Student: A phenylalanine sits among leucines and a valine at this site, with acidic residues next door. The target is a gamma-glutamylcyclotransferase AIG2-like domain-containing protein from Rossellomorea.

Target sequence: MLVFVYGNLRKHERHHALLQNPRTISLQAYVDGILLESVEGHPVMKDGREKVYGELYEVDPSVIDQLNKTKEAIPAKAIKKEATVYTDHGSYVATVFTAVSEDVQGSTIPSGDWKVKNFLAHRPSDILYFAYGSCMDEERFRKAGVHVHFQDCLGAGIVQDFRMDYSFVVDDGGRGDITEVPGESMEGVVYRVNQEAVDYLFEREGVLPGWYRPAFLDVMIDGRVHNNVLTFIVKRKSPETLPPEHYALEILRGSHPYVSDSYHRRLQDQLLGLGMDEKRLHAMLQKIPTLNRDPA

Starting minibinder, 88 residues: MTLKEVLKELKELLKKIKKKKNEPEKSVRKEISRVQVLMYIIISNVSEKGKKQIQKVLETYFTKEKKNNKPYVKEVEKLIKILEEELK

Predicted complex (target, then binder):
């Protein structure tokens, strides 16, 4: 049976084990609704037109019955219903526990994401941030006067079951995004940052106007998985679109010192697949001082 | 964070921005970034009137660079008044 979870049953949250070794369908899924924090401090959802982000799992049917009887993980006033769950790789009908809308009291969570609400409330002093687009290029940080906050670089990070693509369209072309694709992987750069850097990133990524949303992914660094690493994902994806050359260069140049050679070639092939001219791509690669130069 | 807690922090940020009102924009970058995050935290918990008022003030955050921080003082003062009205 499929179950959508959006609160304390999510991966790395306190009640996740109640799903009893579930099969993961999607880690970045959503339903239509409004997420609230109840007066008791619980995540609850009511009907609405916003997105409530969560995770989609396949579980034994007995897990659903146990969750319905066990009030530790689900508010006593929640009802079981079916909802359409949207993911980057399909739509699914799943069980969700939601509140009756007229009975819900609490604060609306603008992000629609319980992990984001907790992150903003707890304000951790030590945050890992995964960059996969132009934020891999240090020049952007220097121009904004925030380079000092991005000095602690942990190196390359790998995210399983996701890919980088160009699913955000602006006036001059595509911009980077994270798309969930089971079986694929992506690479990027991980920084250790503080809350001042986080505030800058929220502004730069246009979180308030709804361009990108903050999200948390597990990232492998030097063979070790780090849970709940901050990143930013396009809120309203568009069909993948060729980026302008200046943006593509930032990605190719910024990634080169960190990502694997095979991933760097994959970035090049991706641009060609979107229609970038081979001669123009070759010219861009010549602007990267160390690429194709050292015989050592 | 509650509306009251956001309002309290906005007032503290205003004090810091006022001390630097004649300085270049970069001198209050972190304060201005924090203002935007605070608005994000509470935007779904104000009235529709308050939401529209906040959105109108924040549109100026995306305008071309400013020569000093006096416009930010005015913008944050407007945000504070909007939130005070929401608390009545």

Tutor: That is the target's Phe202, which faces the binder's second helix. Every structure and binding verdict here comes from computation, not measurement.

Student: In the first trial, does the variant with p.Tyr40Arg and p.Leu58Tyr retain less affinity than the start?

Tutor: Yes, far less is predicted. The binder's Tyr40 lies against the target's Ser111, Leu120, Phe202, Val207 and Leu208, while Leu58, in the third helix, also meets Leu208. The variant has no reliable placement. A charge may suit this greasy patch poorly, though the bulkier residue 58 could share the blame.

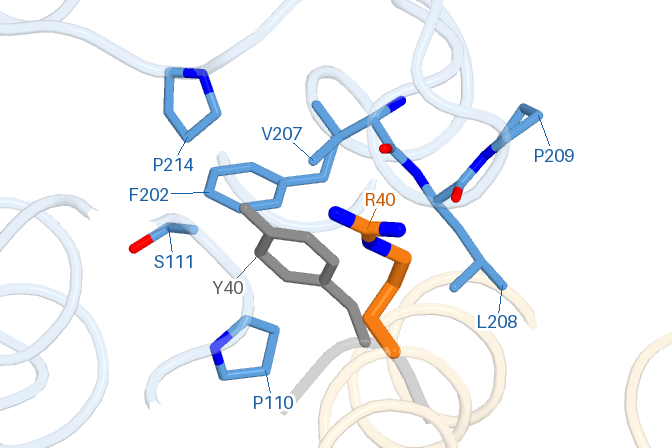
p.Tyr40Arg overlaid on the earlier pose near target Phe202, Val207 and Leu208, with the old side chain gray, the new orange and target residues blue. Only one of the repeated predictions is pictured each time, with dashes for its possible hydrogen bonds; the text follows the consensus of the predictions, so the two can differ.

Student: Do p.Ser33Ala and p.Glu65Asn strengthen or weaken the complex?

Tutor: Neither, by prediction, so the start remains the current lead. Ala33 gives up serine's hydrogen bond to the target's Glu203 but rests against it and Asp199, suggesting that bond is dispensable. Loop residue 65 has no lasting contact either way.

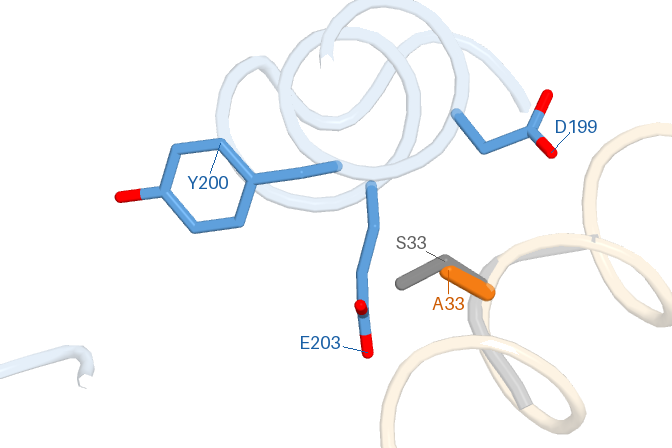
p.Ser33Ala beside target Asp199, Tyr200 and Glu203.

Student: Should p.Tyr40Lys with p.Ile41Val be avoided?

Tutor: Yes, predicted binding drops sharply. Ile41 only grazes the target's Pro110 and Leu120, so replacing the well-packed ring with a charged chain is the likelier cause. The variant's contacts are too uncertain to read.

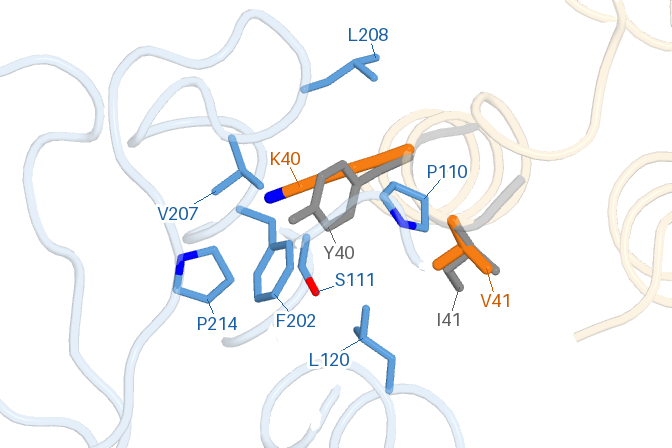
p.Tyr40Lys and p.Ile41Val overlaid on the earlier pose near target Pro110, Leu120 and Phe202.

Student: Would p.Ser44Gly with p.Phe62Met outcompete the current lead?

Tutor: Plausibly yes, by a large predicted margin, and it becomes the current lead. Ser44 presses against the target's Thr108 and Pro110, which Gly44 merely brushes, and Met62 loses phenylalanine's contact with Pro209. These losses don't explain the gain. Glycine may relax the binder's loop, but neither edit is tested alone.

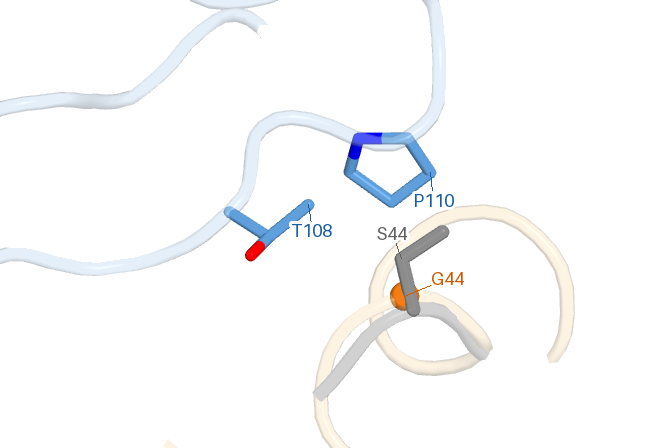
p.Ser44Gly beside target Thr108 and Pro110.

Student: What would you anticipate from p.Arg34Asn and p.Val37Arg?

Tutor: A steep predicted decline. On the second helix, Arg34 forms a salt bridge with the target's Asp199, and Val37 nestles against Asp199 and Phe202. No dependable arrangement emerges afterward. Asparagine cannot form that bridge, and arginine may crowd valine's place.

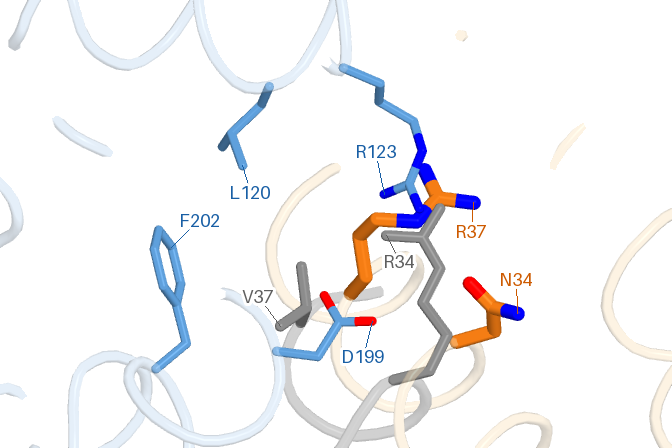
p.Val37Arg and p.Arg34Asn near target Arg123, Asp199 and Phe202.

Student: Is the variant with p.Lys30Arg and p.Tyr40His likely to gain or lose affinity?

Tutor: It is predicted to lose a great deal. Arginine could in principle keep Lys30's salt bridge to the target's Glu196, whereas histidine is smaller and more polar than Tyr40. That points to position 40, though the modelled complex is too uncertain to confirm it.

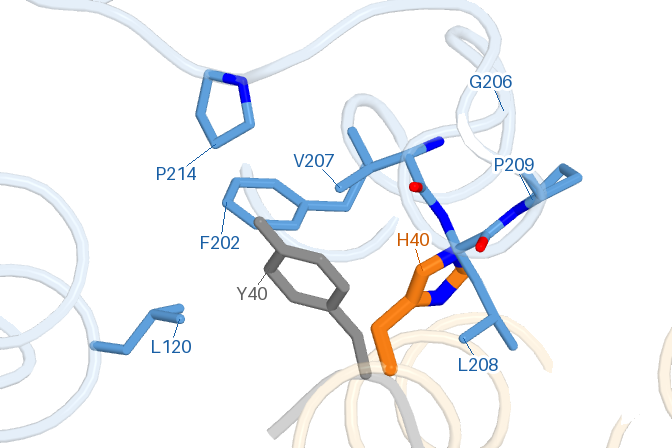
p.Tyr40His overlaid on the earlier pose near target Leu120, Phe202 and Leu208.

Student: Does the variant with p.Ile32Lys and p.Asn45Thr retain less affinity?

Tutor: Yes, less is predicted. In the binder's loop, Thr45 still touches the target's Thr108 but lacks asparagine's hydrogen bond to its backbone. Lys32 loses isoleucine's faint contact with Glu203. The binder's Lys26 also loses a hydrogen bond to the Lys143 backbone, and Arg29 and Lys30 lose salt bridges to Glu203 and Glu196, so the helix may shift.

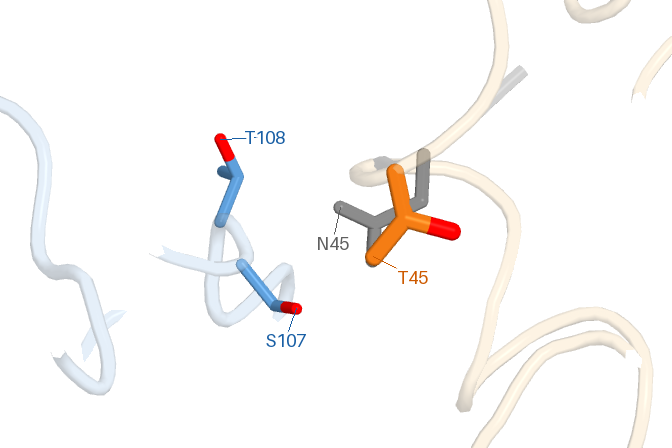
p.Asn45Thr beside target Ser107 and Thr108.

Student: Do p.Lys30Ala and p.Tyr61Phe strengthen or weaken the complex?

Tutor: They strengthen it in the prediction, and both enter the current lead. Ala30 rests against the target's Glu196 in place of lysine's salt bridge, while residue 61 makes no persistent contact before or after. Alanine favors helices, which might help, but the contacts offer no clear explanation.

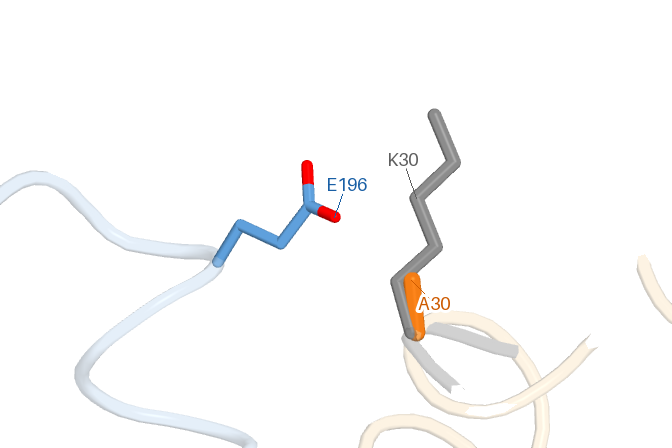
p.Lys30Ala beside target Glu196.

Student: Should p.Tyr40Trp with p.Asn45Ser be avoided?

Tutor: Yes, predicted binding drops. Trp40 keeps tyrosine's partners and adds the target's Val116 and Pro214, and the binder's Ile54 reaches Leu208. But Ser45 lets go of Thr108, Gln36 loses its hydrogen bond to Glu203, and Ile43 leaves Pro110. The larger ring may displace its neighbors, or the lost loop bond may be responsible.

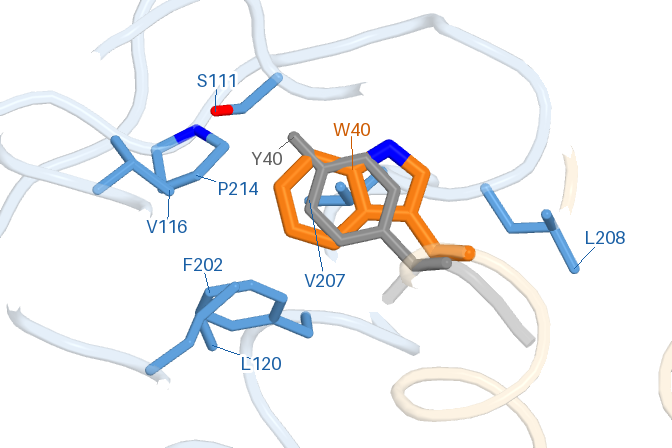
p.Tyr40Trp among target Val116, Leu120, Phe202 and Pro214.

Student: Would p.Arg34Asn with p.Val37Glu outcompete the current lead?

Tutor: No, it is predicted to lose badly. Arg34's bridge to the target's Asp199 goes, and an acid replaces the valine beside Asp199 and Phe202. Repulsion is plausible, but there is no trustworthy pose. Both charges at 37 come paired with Asn34, so their own effects remain unresolved.

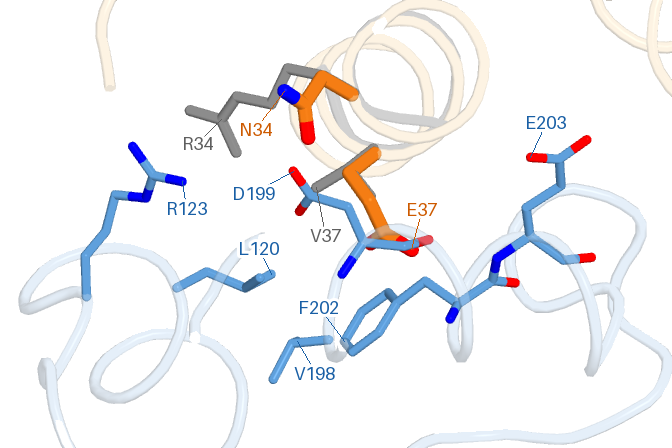
p.Val37Glu and p.Arg34Asn overlaid on the earlier pose near target Asp199, Phe202 and Glu203.

Student: What would you anticipate from p.Arg29Tyr, p.Ala30Asn, p.Arg34Lys and p.Gln36Asn?

Tutor: A predicted decline. Tyr29 keeps arginine's contact with the target's Tyr200 and adds a hydrogen bond to Glu203, which Phe61 now touches too. However, Ser33 and the shortened residue 36 lose their bonds to Glu203, and Asn30 leaves Glu196. Lys34 meets Asp199 without a salt bridge, so positive charge alone may not suffice there.

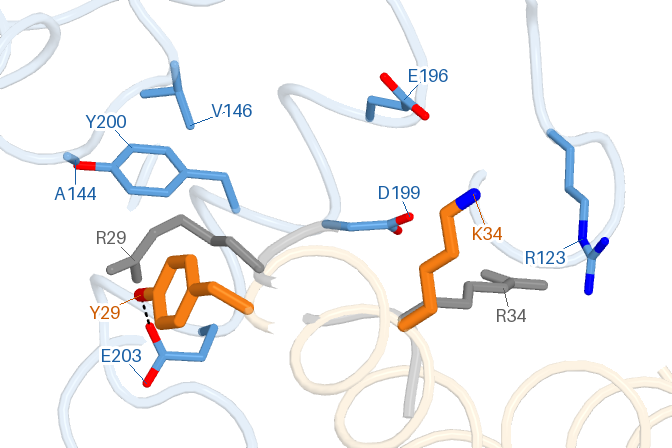
p.Arg29Tyr and p.Arg34Lys near target Asp199, Tyr200 and Glu203.

Student: Is affinity likely to rise or fall with p.Val37Tyr, p.Tyr40Glu, p.Ile41Lys and p.Asn45Met?

Tutor: It is expected to fall steeply. These edits put bulk beside the target's Phe202, bring charges toward Leu120, and remove the amide that bonds to Thr108. Any of them could contribute, and the variant finds no convincing position.

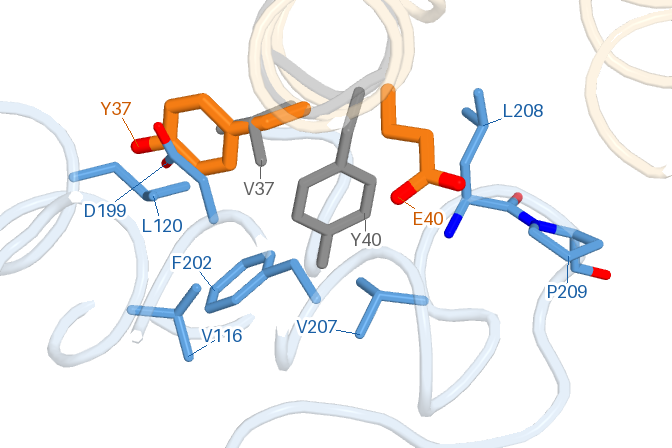
p.Tyr40Glu and p.Val37Tyr overlaid on the earlier pose near target Leu120, Asp199 and Phe202.

Student: Does the variant with p.Arg34Gly, p.Gln36Met, p.Val37Ile and p.Leu58Val retain less affinity?

Tutor: Yes, less is predicted. Ile37 adds the target's Leu120 to valine's contacts, and Phe61 reaches Glu203. But Gly34 hardly meets Asp199, Met36 trades Glu203 for Leu208, and Val58 keeps Leu208 while losing Pro209. The missing Asp199 salt bridge may outweigh the new packing.

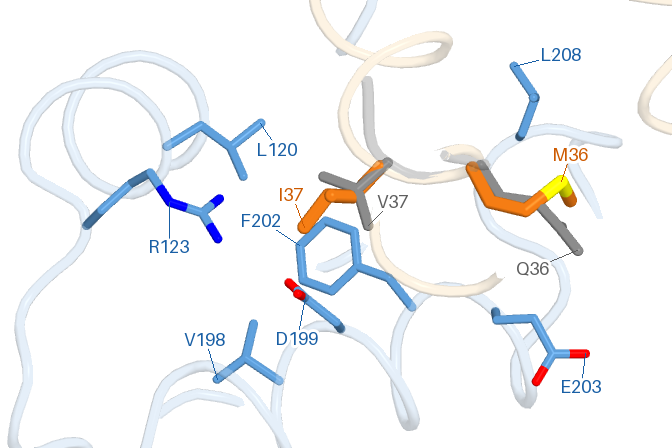
p.Val37Ile and p.Gln36Met near target Leu120, Phe202, Glu203 and Leu208.

Student: Do p.Glu25Arg, p.Ser27Thr, p.Gln36Ile and p.Leu58Ala strengthen or weaken the complex?

Tutor: They are predicted to strengthen it, and all are kept. Arg25 forms a salt bridge with the target's Glu203, where glutamate had no stable contact. Ile36 gives up glutamine's hydrogen bond but lies against both Glu203 and Leu208. Residue 27 stays out of contact, Ala58 leaves Pro209 and only skims Leu208, and Met62 loses a contact with Trp211. The new bridge and packing plausibly outweigh those losses, though no edit is isolated.

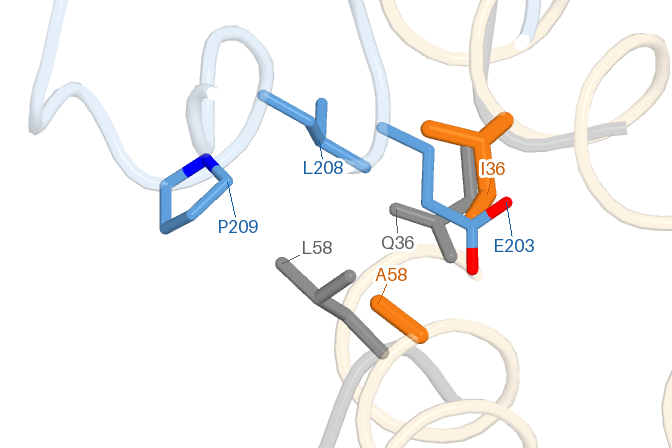
p.Gln36Ile and p.Leu58Ala near target Glu203, Leu208 and Pro209.

Student: Which design is best overall?

Tutor: That one, predicted to bind far better than the start, with a confidently modelled interface. It carries p.Glu25Arg, p.Ser27Thr, p.Lys30Ala, p.Gln36Ile, p.Ser44Gly, p.Leu58Ala, p.Tyr61Phe and p.Phe62Met.

Final sequence: MTLKEVLKELKELLKKIKKKKNEPRKTVRAEISRVIVLMYIIIGNVSEKGKKQIQKVAETFMTKEKKNNKPYVKEVEKLIKILEEELK

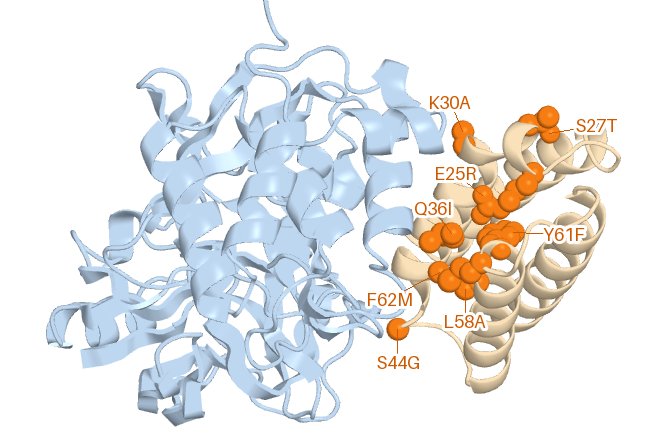
The final complex, with the target pale blue, the binder pale orange and side chains that differ from the start as orange spheres.

Student: So what does this target want from a binder?

Tutor: The predictions favor tyrosine at binder position 40, against the target's Leu120, Phe202, Val207 and Leu208, with compact valine at 37 and isoleucine at 36 alongside. They favor arginines at 34 and 25 for the target's Asp199 and Glu203, and asparagine at 45 for the Thr108 backbone. Small residues are accommodated at 30, 33, 44 and 58.

Because the edits come in groups, these preferences are inferences. The predictions argue most strongly against charge or histidine at 40 and charge or a large ring at 37, and they also discourage replacing Arg34 or Asn45.